Designing an antibody against Rickettsia prowazekii RP549

How could one antibody cover exposed hydrocarbon while also satisfying the charges and amides around it? That was the problem posed by this site on RP549, an uncharacterized protein of Rickettsia prowazekii, where partly nonpolar helices lay beside lysine-bearing loops.

The target sequence was: MKEKNILFFFSFLINYLDNLSKNFCFRDYISFELNLLAETGYKLDLTKCCVSHVTTDLTYVSPKSARALSYKVGKPYRDKLLILPKFLLAKDSEITLEEKKQALTLTNYFFNRYLFHNNRQVKAREEFIEYITNI

The starting antibody Fv was: VH: EVQLVQSGAEVKKPGASVKVSCKASGYNIYYFNSHWVRQAPGQGLEWIGGISLIRDKTFYRRKFQGRVTMTADTSTSTVYMELSSLRSEDTAVYYCARTLYLPNYFDYWGQGTLVTVSS VL: DVQVTQSPSSLSASVGDRVTITCRSSESLEDFEGTNELSWYLHKPGKAPQLLIYEASNRFSGVPDRFSGSGSGTDFTLTISSLQPEDFATYYCQQGEDLPFTFGQGTKVEIK

The two are predicted to dock like this:
Amino acid sequence: MKEKNILFFFSFLINYLDNLSKNFCFRDYISFELNLLAETGYKLDLTKCCVSHVTTDLTYVSPKSARALSYKVGKPYRDKLLILPKFLLAKDSEITLEEKKQALTLTNYFFNRYLFHNNRQVKAREEFIEYITNI
Amino acid sequence: EVQLVQSGAEVKKPGASVKVSCKASGYNIYYFNSHWVRQAPGQGLEWIGGISLIRDKTFYRRKFQGRVTMTADTSTSTVYMELSSLRSEDTAVYYCARTLYLPNYFDYWGQGTLVTVSS
Amino acid sequence: DVQVTQSPSSLSASVGDRVTITCRSSESLEDFEGTNELSWYLHKPGKAPQLLIYEASNRFSGVPDRFSGSGSGTDFTLTISSLQPEDFATYYCQQGEDLPFTFGQGTKVEIK
């Protein structure tokens, strides 16, 4: 997917999601953002620790590799890692405000590092995020 | 368009304080770290400190510890640096700059604010 | 504190010349995943500094292809393959591996 097409998708999404605001699901929105990153070549791999290969206690995401790290492996480097929000690992968990912030921090990092190329993409997403997080 | 616009030049006497503002547009300052870097006449660039809203922390270079305060106001998208007990060697151009939350390079900078400290 | 030292402190060159600036760090800038936390900036009097290269070798958006970065660990190089009149500036390297962030002393590039 070309980078200018990402601008259109976010603008379109904001208009479309406005019509669905009463049925909004934060988990579905984050899944959409993760899928958009994957379609542009930046798929997060949250299935196992990228160093130890364990599948449990996945706590961090590497900003460089976009891959999960376990608590044990990531703890010494926690100041250089993103937090992996727990709701991404459990389908039916309640999503706290802190987890929403963690998830948006995660996707914002990868969008701004790799994909955003103009203010219109950034502005459209930020307007939507402000709406959903001020609840 | 990412843009950082700083407040205007200031002239101060030794012992006074100065507060420089940096208004950000085109991004949400919550998801980025904001930093201040200065350049004294004939000198190179010197990092003063930064603020991380995600971590709710400030980080100051040791030589400025106790004299500098960095704050942010997300409602106005503005970050501030206040430097107290000014000396003549604090005469410099002060820049705000941003990093993403984790990478430690300054991708966008403000235009600079000249602070002159003289009797 | 991690010190970074540039060489040379200044140079004069003609349009079209290949220019090489080096930056040496007192400690390795390689993080635990092998990424080198070194960046290069261009700074002209009266203007804001501009990011050229991040993570040792990645060109920032909009930066011309004539700028390239290389190196790892403690030794890094900025290369301008064909100097242009607008490249007259002071260049800084900066390490971002450890706080406090530190800049090299700068390299002033003057056009003959």
């Amino acid at each position: 997917m070309k980078e200018k097409n990402i601008l259109f998708f976010f603008s379109f999404l904001i208009n479309y999601l406005d019509n669905l605001s009463k049925n909004f699901c934060f988990r579905d929105y984050i899944s959409f953002e993760l899928n958009l990153l994957a379609e542009t070549g930046y798929k997060l791999d949250l299935t196992k620790c990228c160093v130890s290969h364990v599948t449990t206690d996945l706590t961090y995401v590497s900003p460089k590799s976009a891959r999960a790290l376990s608590y044990k492996v990531g703890k010494p480097y926690r100041d250089k890692l993103l937090i992996l929000p727990k709701f991404l690992l459990a389908k039916d968990s309640e999503i706290t405000l802190e987890e929403k912030k963690q998830a948006l921090t995660l996707t914002n990092y990868f969008f701004n590092r790799y994909l955003f190329h103009n203010n219109r993409q950034v502005k459209a997403r930020e307007e939507f995020i402000e709406y959903i997080t001020n609840i | 368009e990412v843009q950082l616009v700083q407040s205007g030049a200031e002239v101060k006497k030794p012992g006074a304080s100065v507060k420089v503002s940096c208004k950000a547009s085109g991004y949400n300052i919550y998801y980025f770290n904001s930093h201040w870097v200065r350049q004294a006449p004939g000198q190179g660039l010197e990092w003063i400190g930064g603020i991380s809203l995600i971590r709710d922390k400030t980080f100051y270079r040791r030589k400025f510890q106790g004299r500098v305060t960095m704050t942010a106001d997300t409602s106005t998208s503005t970050v501030y640096m206040e430097l107290s007990s000014l000396r003549s060697e604090d005469t410099a151009v002060y820049y705000c700059a941003r990093t993403l939350y984790l990478p430690n390079y300054f991708d966008y900078w403000g235009q600079g604010t000249l602070v002159t400290v003289s009797s | 504190d991690v010190q970074v030292t540039q060489s040379p402190s200044s140079l004069s060159a003609s349009v079209g010349d290949r220019v090489t600036i080096t930056c040496r760090s007192s400690e390795s800038l390689e993080d635990f995943e092998g990424t080198n936390e070194l960046s290069w900036y261009l700074h002209k009097p009266g203007k804001a500094p501009q990011l050229l290269i991040y993570e040792a070798s990645n060109r920032f958006s909009g930066v011309p292809d004539r700028f390239s970065g290389s190196g790892s660990g403690t030794d890094f190089t900025l290369t301008i393959s064909s100097l242009q009149p607008e490249d007259f500036a002071t260049y800084y390297c900066q390490q971002g591996e450890d706080l406090p962030f530190t800049f090299g002393q700068g390299t002033k590039v003057e056009i003959k």

All structures and effects here came from computational prediction, not from measurement. Antibody residues are marked HC or LC for the heavy or light chain, unmarked residues belong to the target, and numbering is sequential along each chain. Each variant was built on the best design so far, the template.

HC Tyr31Phe removed the hydroxyl from a ring resting against Leu104, Thr105 and Asn108. Predicted affinity increased, and the variant became the template. Phenylalanine kept those neighbors and also reached Ile129 and Ile135, whose nonpolar side chains probably suited a ring without a polar tip.

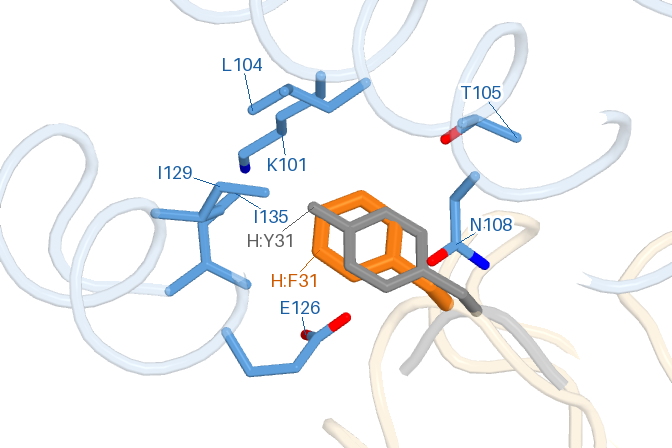
HC Tyr31Phe, old side chain gray and new orange, with target residues including Leu104, Ile129 and Ile135 in blue. Here and below, any dashes link polar atoms that lie close in one sampled model; the text counts only contacts that most of the models share.

HC Asn28Leu replaced an amide that hydrogen-bonded to the Ile135 backbone. The calculation favored it, and it was carried forward. Leucine lay along Glu126, Ile129 and Glu130, suggesting that covering the isoleucine and the glutamates' carbon stems was worth more than the hydrogen bond.

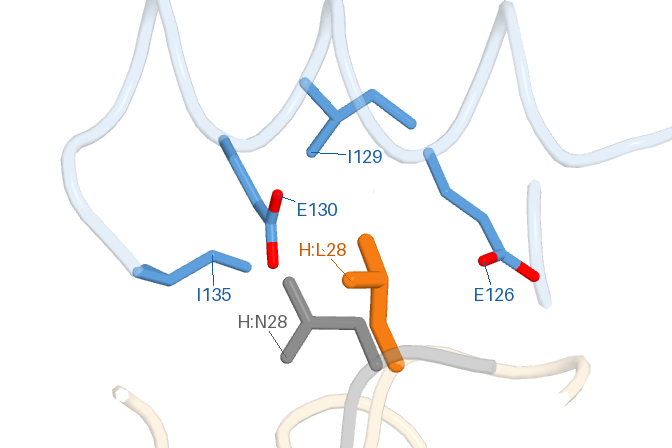
HC Asn28Leu with Glu126, Ile129, Glu130 and Ile135.

HC Tyr101Ser took away a ring touching Leu82 and Thr105. Predicted affinity was essentially unchanged, so the template stood. Serine only grazed the target, though new hydrogen bonds from HC Arg55 to the Arg78 and Leu81 backbones may have compensated.

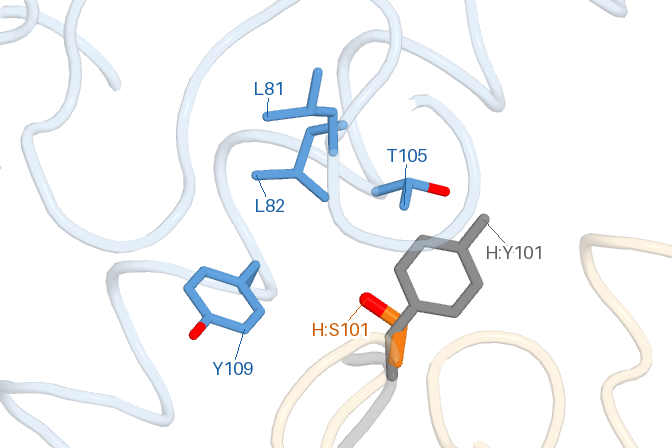
HC Tyr101Ser with Leu82, Thr105 and Tyr109.

LC Phe32Trp enlarged a ring seated against Tyr77, Lys80 and Leu81. It matched the template in silico and was not kept. Tryptophan also reached Leu69, but phenylalanine apparently covered enough of this patch already.

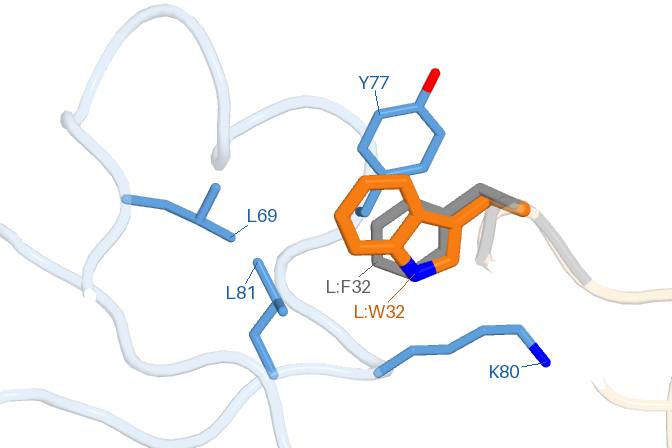
LC Phe32Trp with Leu69, Tyr77, Lys80 and Leu81.

LC Glu97Trp altered a residue holding Lys80 through a salt bridge and a backbone hydrogen bond. This was a poorer predicted binder and was dropped. Tryptophan kept the backbone bond and leaned against the lysine, which probably could not repay the lost charge pairing.

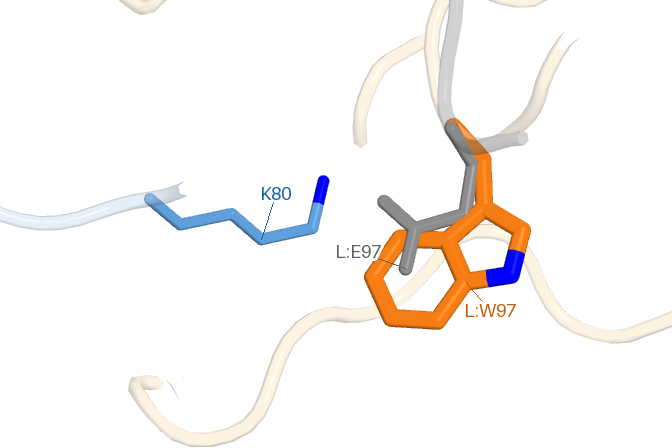
LC Glu97Trp with Lys80.

HC Phe32Tyr/Thr99Ser came together with LC Thr35Ser/Phe60Tyr. Beforehand, HC Phe32 touched Asn112, LC Thr35 brushed Lys64, and the other two had no lasting target contact. The combination underperformed in silico and was discarded. HC Tyr32 hydrogen-bonded to Asn112 and Gln121, LC Tyr60 bonded to the His117 backbone, and LC Ser35 met Lys64, while HC Ser99 stayed off the target. However, HC Pro103 lost Tyr109 and LC Glu33 lost Lys64. Those losses may have outweighed the new bonds, but no single mutation could be blamed.

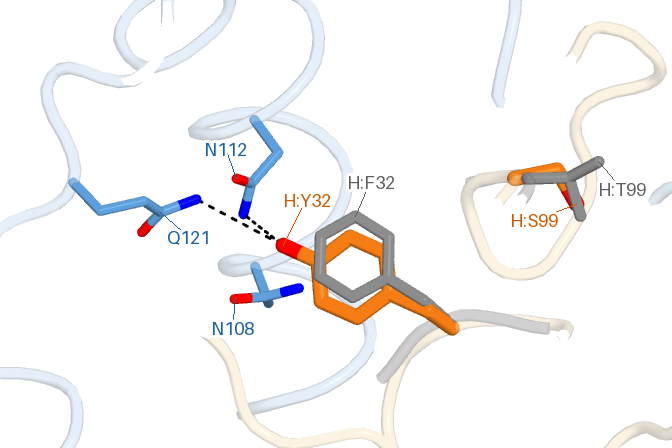
HC Phe32Tyr/Thr99Ser with Asn108, Asn112 and Gln121.

HC Ile29Leu/Phe32Tyr/Pro103Gln came with LC Phe60Tyr. Of the old residues, only HC Phe32 and HC Pro103 consistently touched the target, at Asn112 and Tyr109 respectively. The result was a predicted gain, and all four mutations entered the template. HC Tyr32 hydrogen-bonded to Asn112 and LC Tyr60 to Asn119, HC Gln103 retained Tyr109, and HC Leu29 made no regular contact. LC Asp31 and LC Glu37 also formed salt bridges with Lys64, which plausibly helped. Since both tyrosines had appeared in the preceding, disfavored variant, credit belonged to the combination.

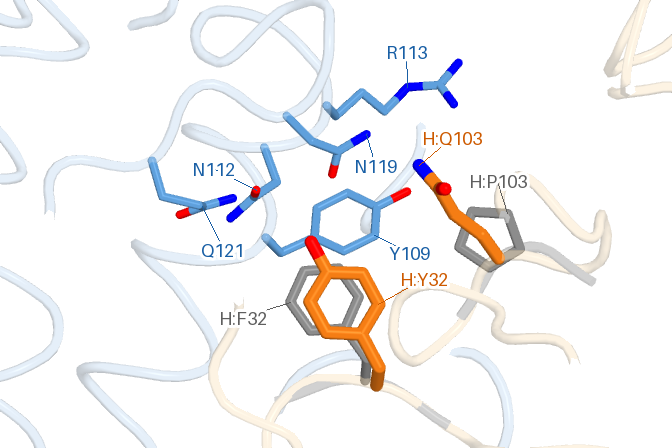
HC Phe32Tyr/Pro103Gln with Tyr109, Asn112 and Arg113.

HC Gly26Arg added a long cation where glycine had skimmed Gln121 and Glu126. The calculation was indifferent, and glycine stayed. Arginine sat near the similarly charged Lys123, perhaps offsetting new backbone hydrogen bonds from HC Glu1 and HC Val2 to Asn119.

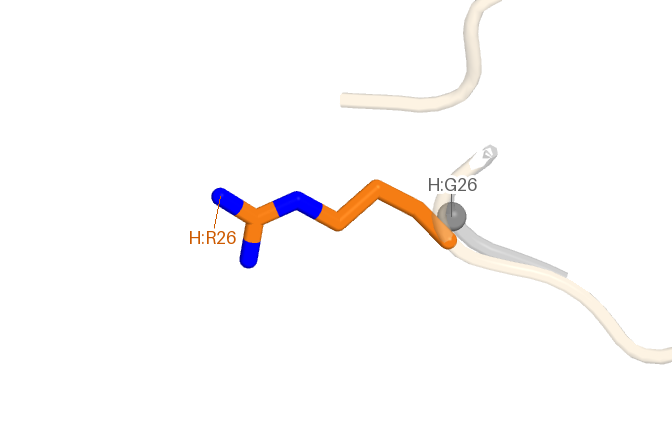
HC Gly26Arg, with no target residue near enough to draw.

HC Leu28Asn restored the original amide in place of the leucine covering Glu126, Ile129 and Glu130. Predicted affinity decreased slightly, so leucine remained. Asparagine recovered its bond to the Ile135 backbone but gave up the helix contacts, again suggesting that nonpolar coverage mattered more here.

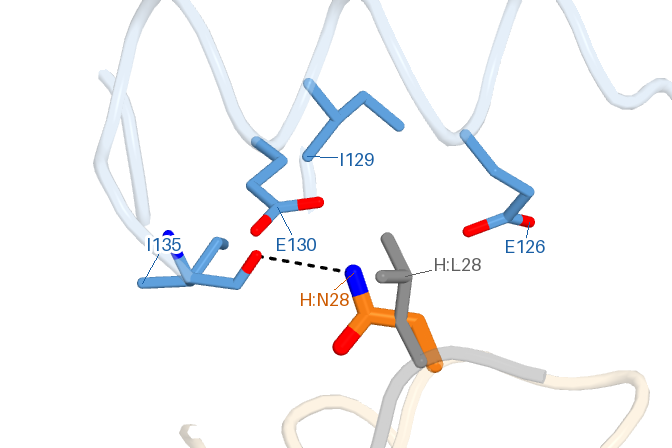
HC Leu28Asn with Glu126, Ile129, Glu130 and Ile135.

LC Thr35Glu put an acid where threonine rested against Lys64. Predicted binding held level, and the template was retained. Glutamate touched the lysine without forming a salt bridge, so its charge apparently added little.

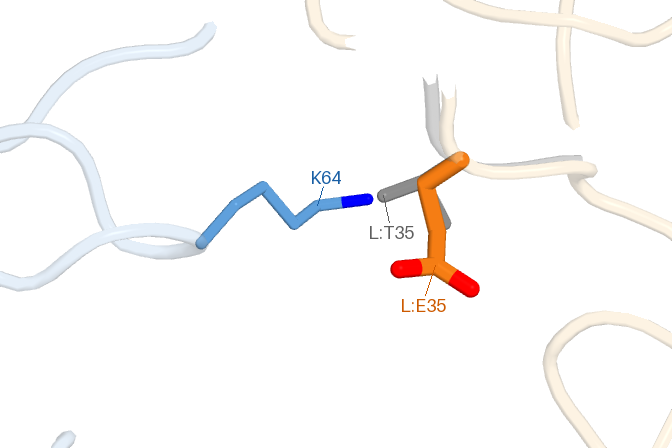
LC Thr35Glu with Lys64.

HC Tyr108His shrank a ring lying against Asn119. Neither favored nor disfavored by the calculation, it was left behind. Histidine kept the contact and added a hydrogen bond to Asn119, which may merely have replaced one to water.

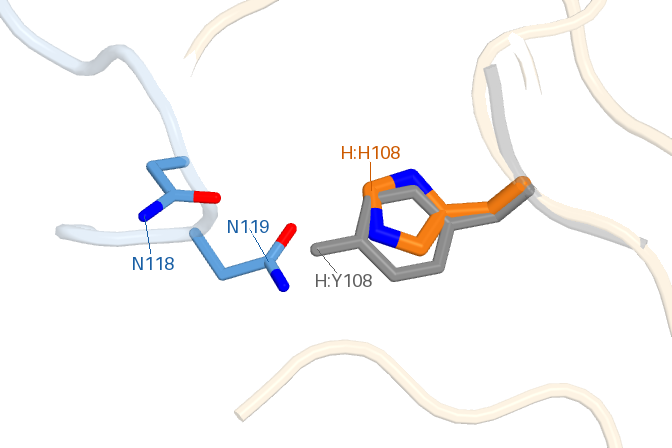
HC Tyr108His with Asn118 and Asn119.

HC Leu102Pro changed a residue nestled among Pro63, Lys80, Leu81 and Leu82. It was a comparable predicted binder, and leucine stayed. Proline preserved those contacts and added Tyr109, while HC Tyr101 lost Leu82 and Thr105, possibly an even trade.

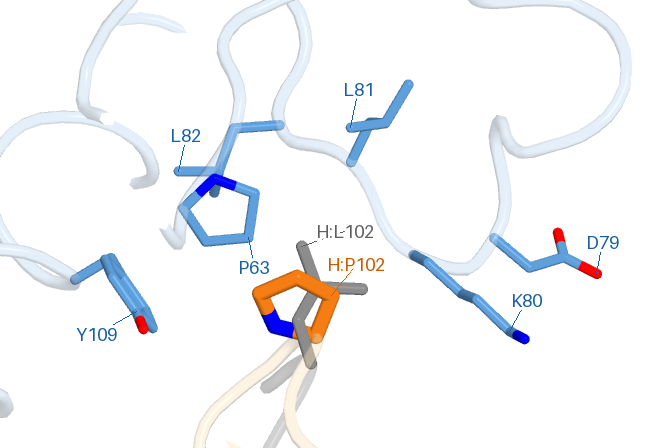
HC Leu102Pro with Pro63, Lys80, Leu81, Leu82 and Tyr109.

HC Tyr108Asn removed the ring beside Asn119 altogether. Predicted affinity hardly moved, leaving the template in place. Asparagine hydrogen-bonded to Asn118 instead, suggesting that this target loop accepted several polar arrangements.

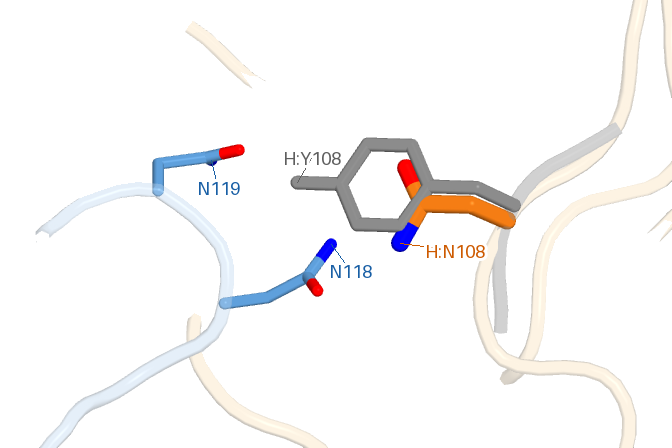
HC Tyr108Asn with Asn118 and Asn119.

LC Thr35Asp exchanged the threonine against Lys64 for a short acid. There was no clear predicted gain or loss, and it was not adopted. Aspartate formed a salt bridge with Lys64, but LC Asp31 lost its own, so the lysine seemed simply to have switched partners.

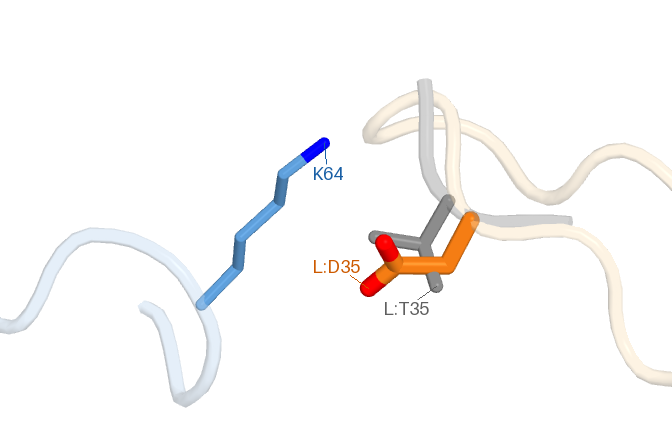
LC Thr35Asp with Lys64.

HC Tyr101Asn substituted an amide for the ring touching Leu82 and Thr105. The calculation disfavored it, and tyrosine remained. Asparagine made only glancing contact, but so had serine, without penalty, so losing the ring did not explain the result. The difference might have reflected the changed template or losses elsewhere, including the bridge from LC Asp31 to Lys64 and the contact between HC Leu28 and Glu130.

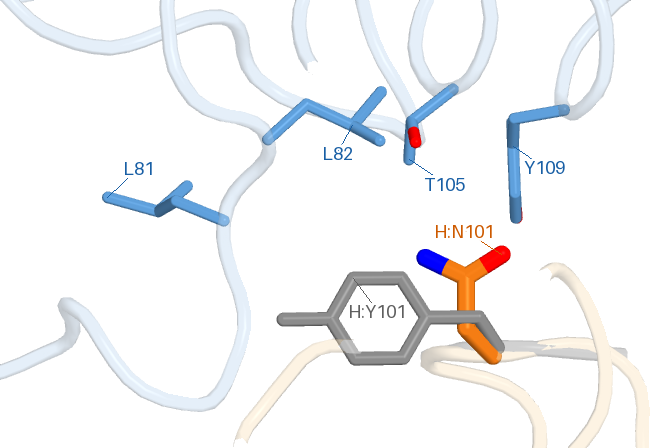
HC Tyr101Asn with Leu82, Thr105 and Tyr109.

LC Thr35Trp placed a bulky ring where threonine met Lys64. It performed about like the template in silico and was set aside. Tryptophan lay against the same lysine, suggesting that there was room here but little to gain by filling it.

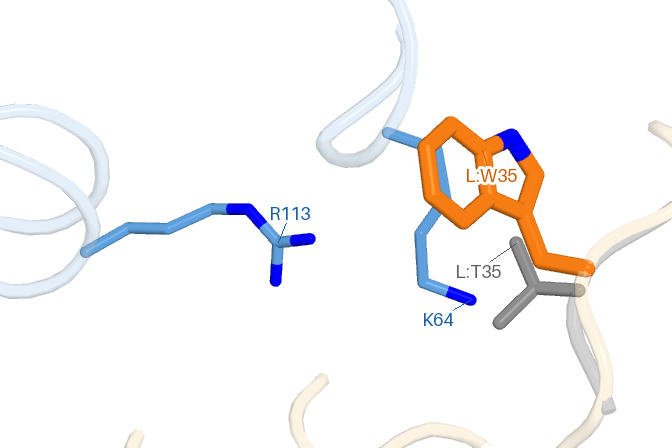
LC Thr35Trp with Lys64 and Arg113.

The best design overall carried HC Asn28Leu/Ile29Leu/Tyr31Phe/Phe32Tyr/Pro103Gln and LC Phe60Tyr. It was a far better predicted binder than the starting antibody, and its interface was modelled with confidence.

Its sequence was: VH: EVQLVQSGAEVKKPGASVKVSCKASGYLLYFYNSHWVRQAPGQGLEWIGGISLIRDKTFYRRKFQGRVTMTADTSTSTVYMELSSLRSEDTAVYYCARTLYLQNYFDYWGQGTLVTVSS VL: DVQVTQSPSSLSASVGDRVTITCRSSESLEDFEGTNELSWYLHKPGKAPQLLIYEASNRYSGVPDRFSGSGSGTDFTLTISSLQPEDFATYYCQQGEDLPFTFGQGTKVEIK

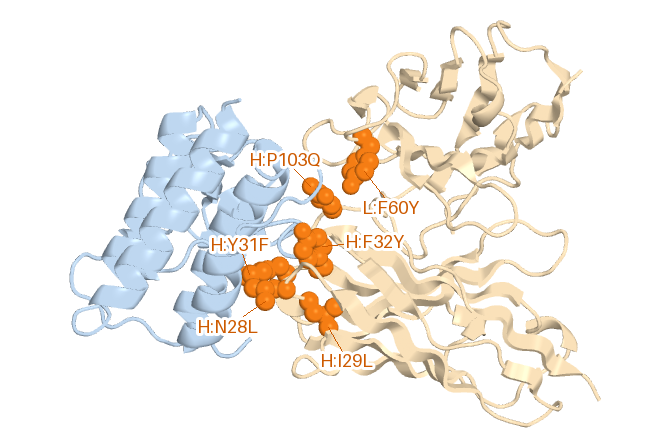
The final complex, target pale blue and antibody pale orange, with side chains that differ from the start as orange spheres.

What, then, did this target want? Most clearly, the predictions favored nonpolar side chains around Ile129: phenylalanine at HC 31 and leucine at HC 28, each supported by a single mutation. A second hydrophobic patch, around Leu81, was covered by HC Leu102 and LC Phe32, where proline and tryptophan respectively served about equally well.

Around these patches, the favored design answered positive charges with acids. LC Glu97 paired with Lys80, LC Asp31 and LC Glu37 with Lys64, and LC Glu55 with Arg113, although only the first was tested directly. Tyrosines at HC 32 and LC 60 hydrogen-bonded to target asparagines, but were favored only in company with HC Leu29 and HC Gln103.

Single mutations at LC 35, HC 26 and HC 108 made little computed difference, even when they added bonds. The predictions argued against asparagine at HC 28 or HC 101, against a hydroxyl on the ring at HC 31, and against trading the acid facing Lys80 for aromatic bulk.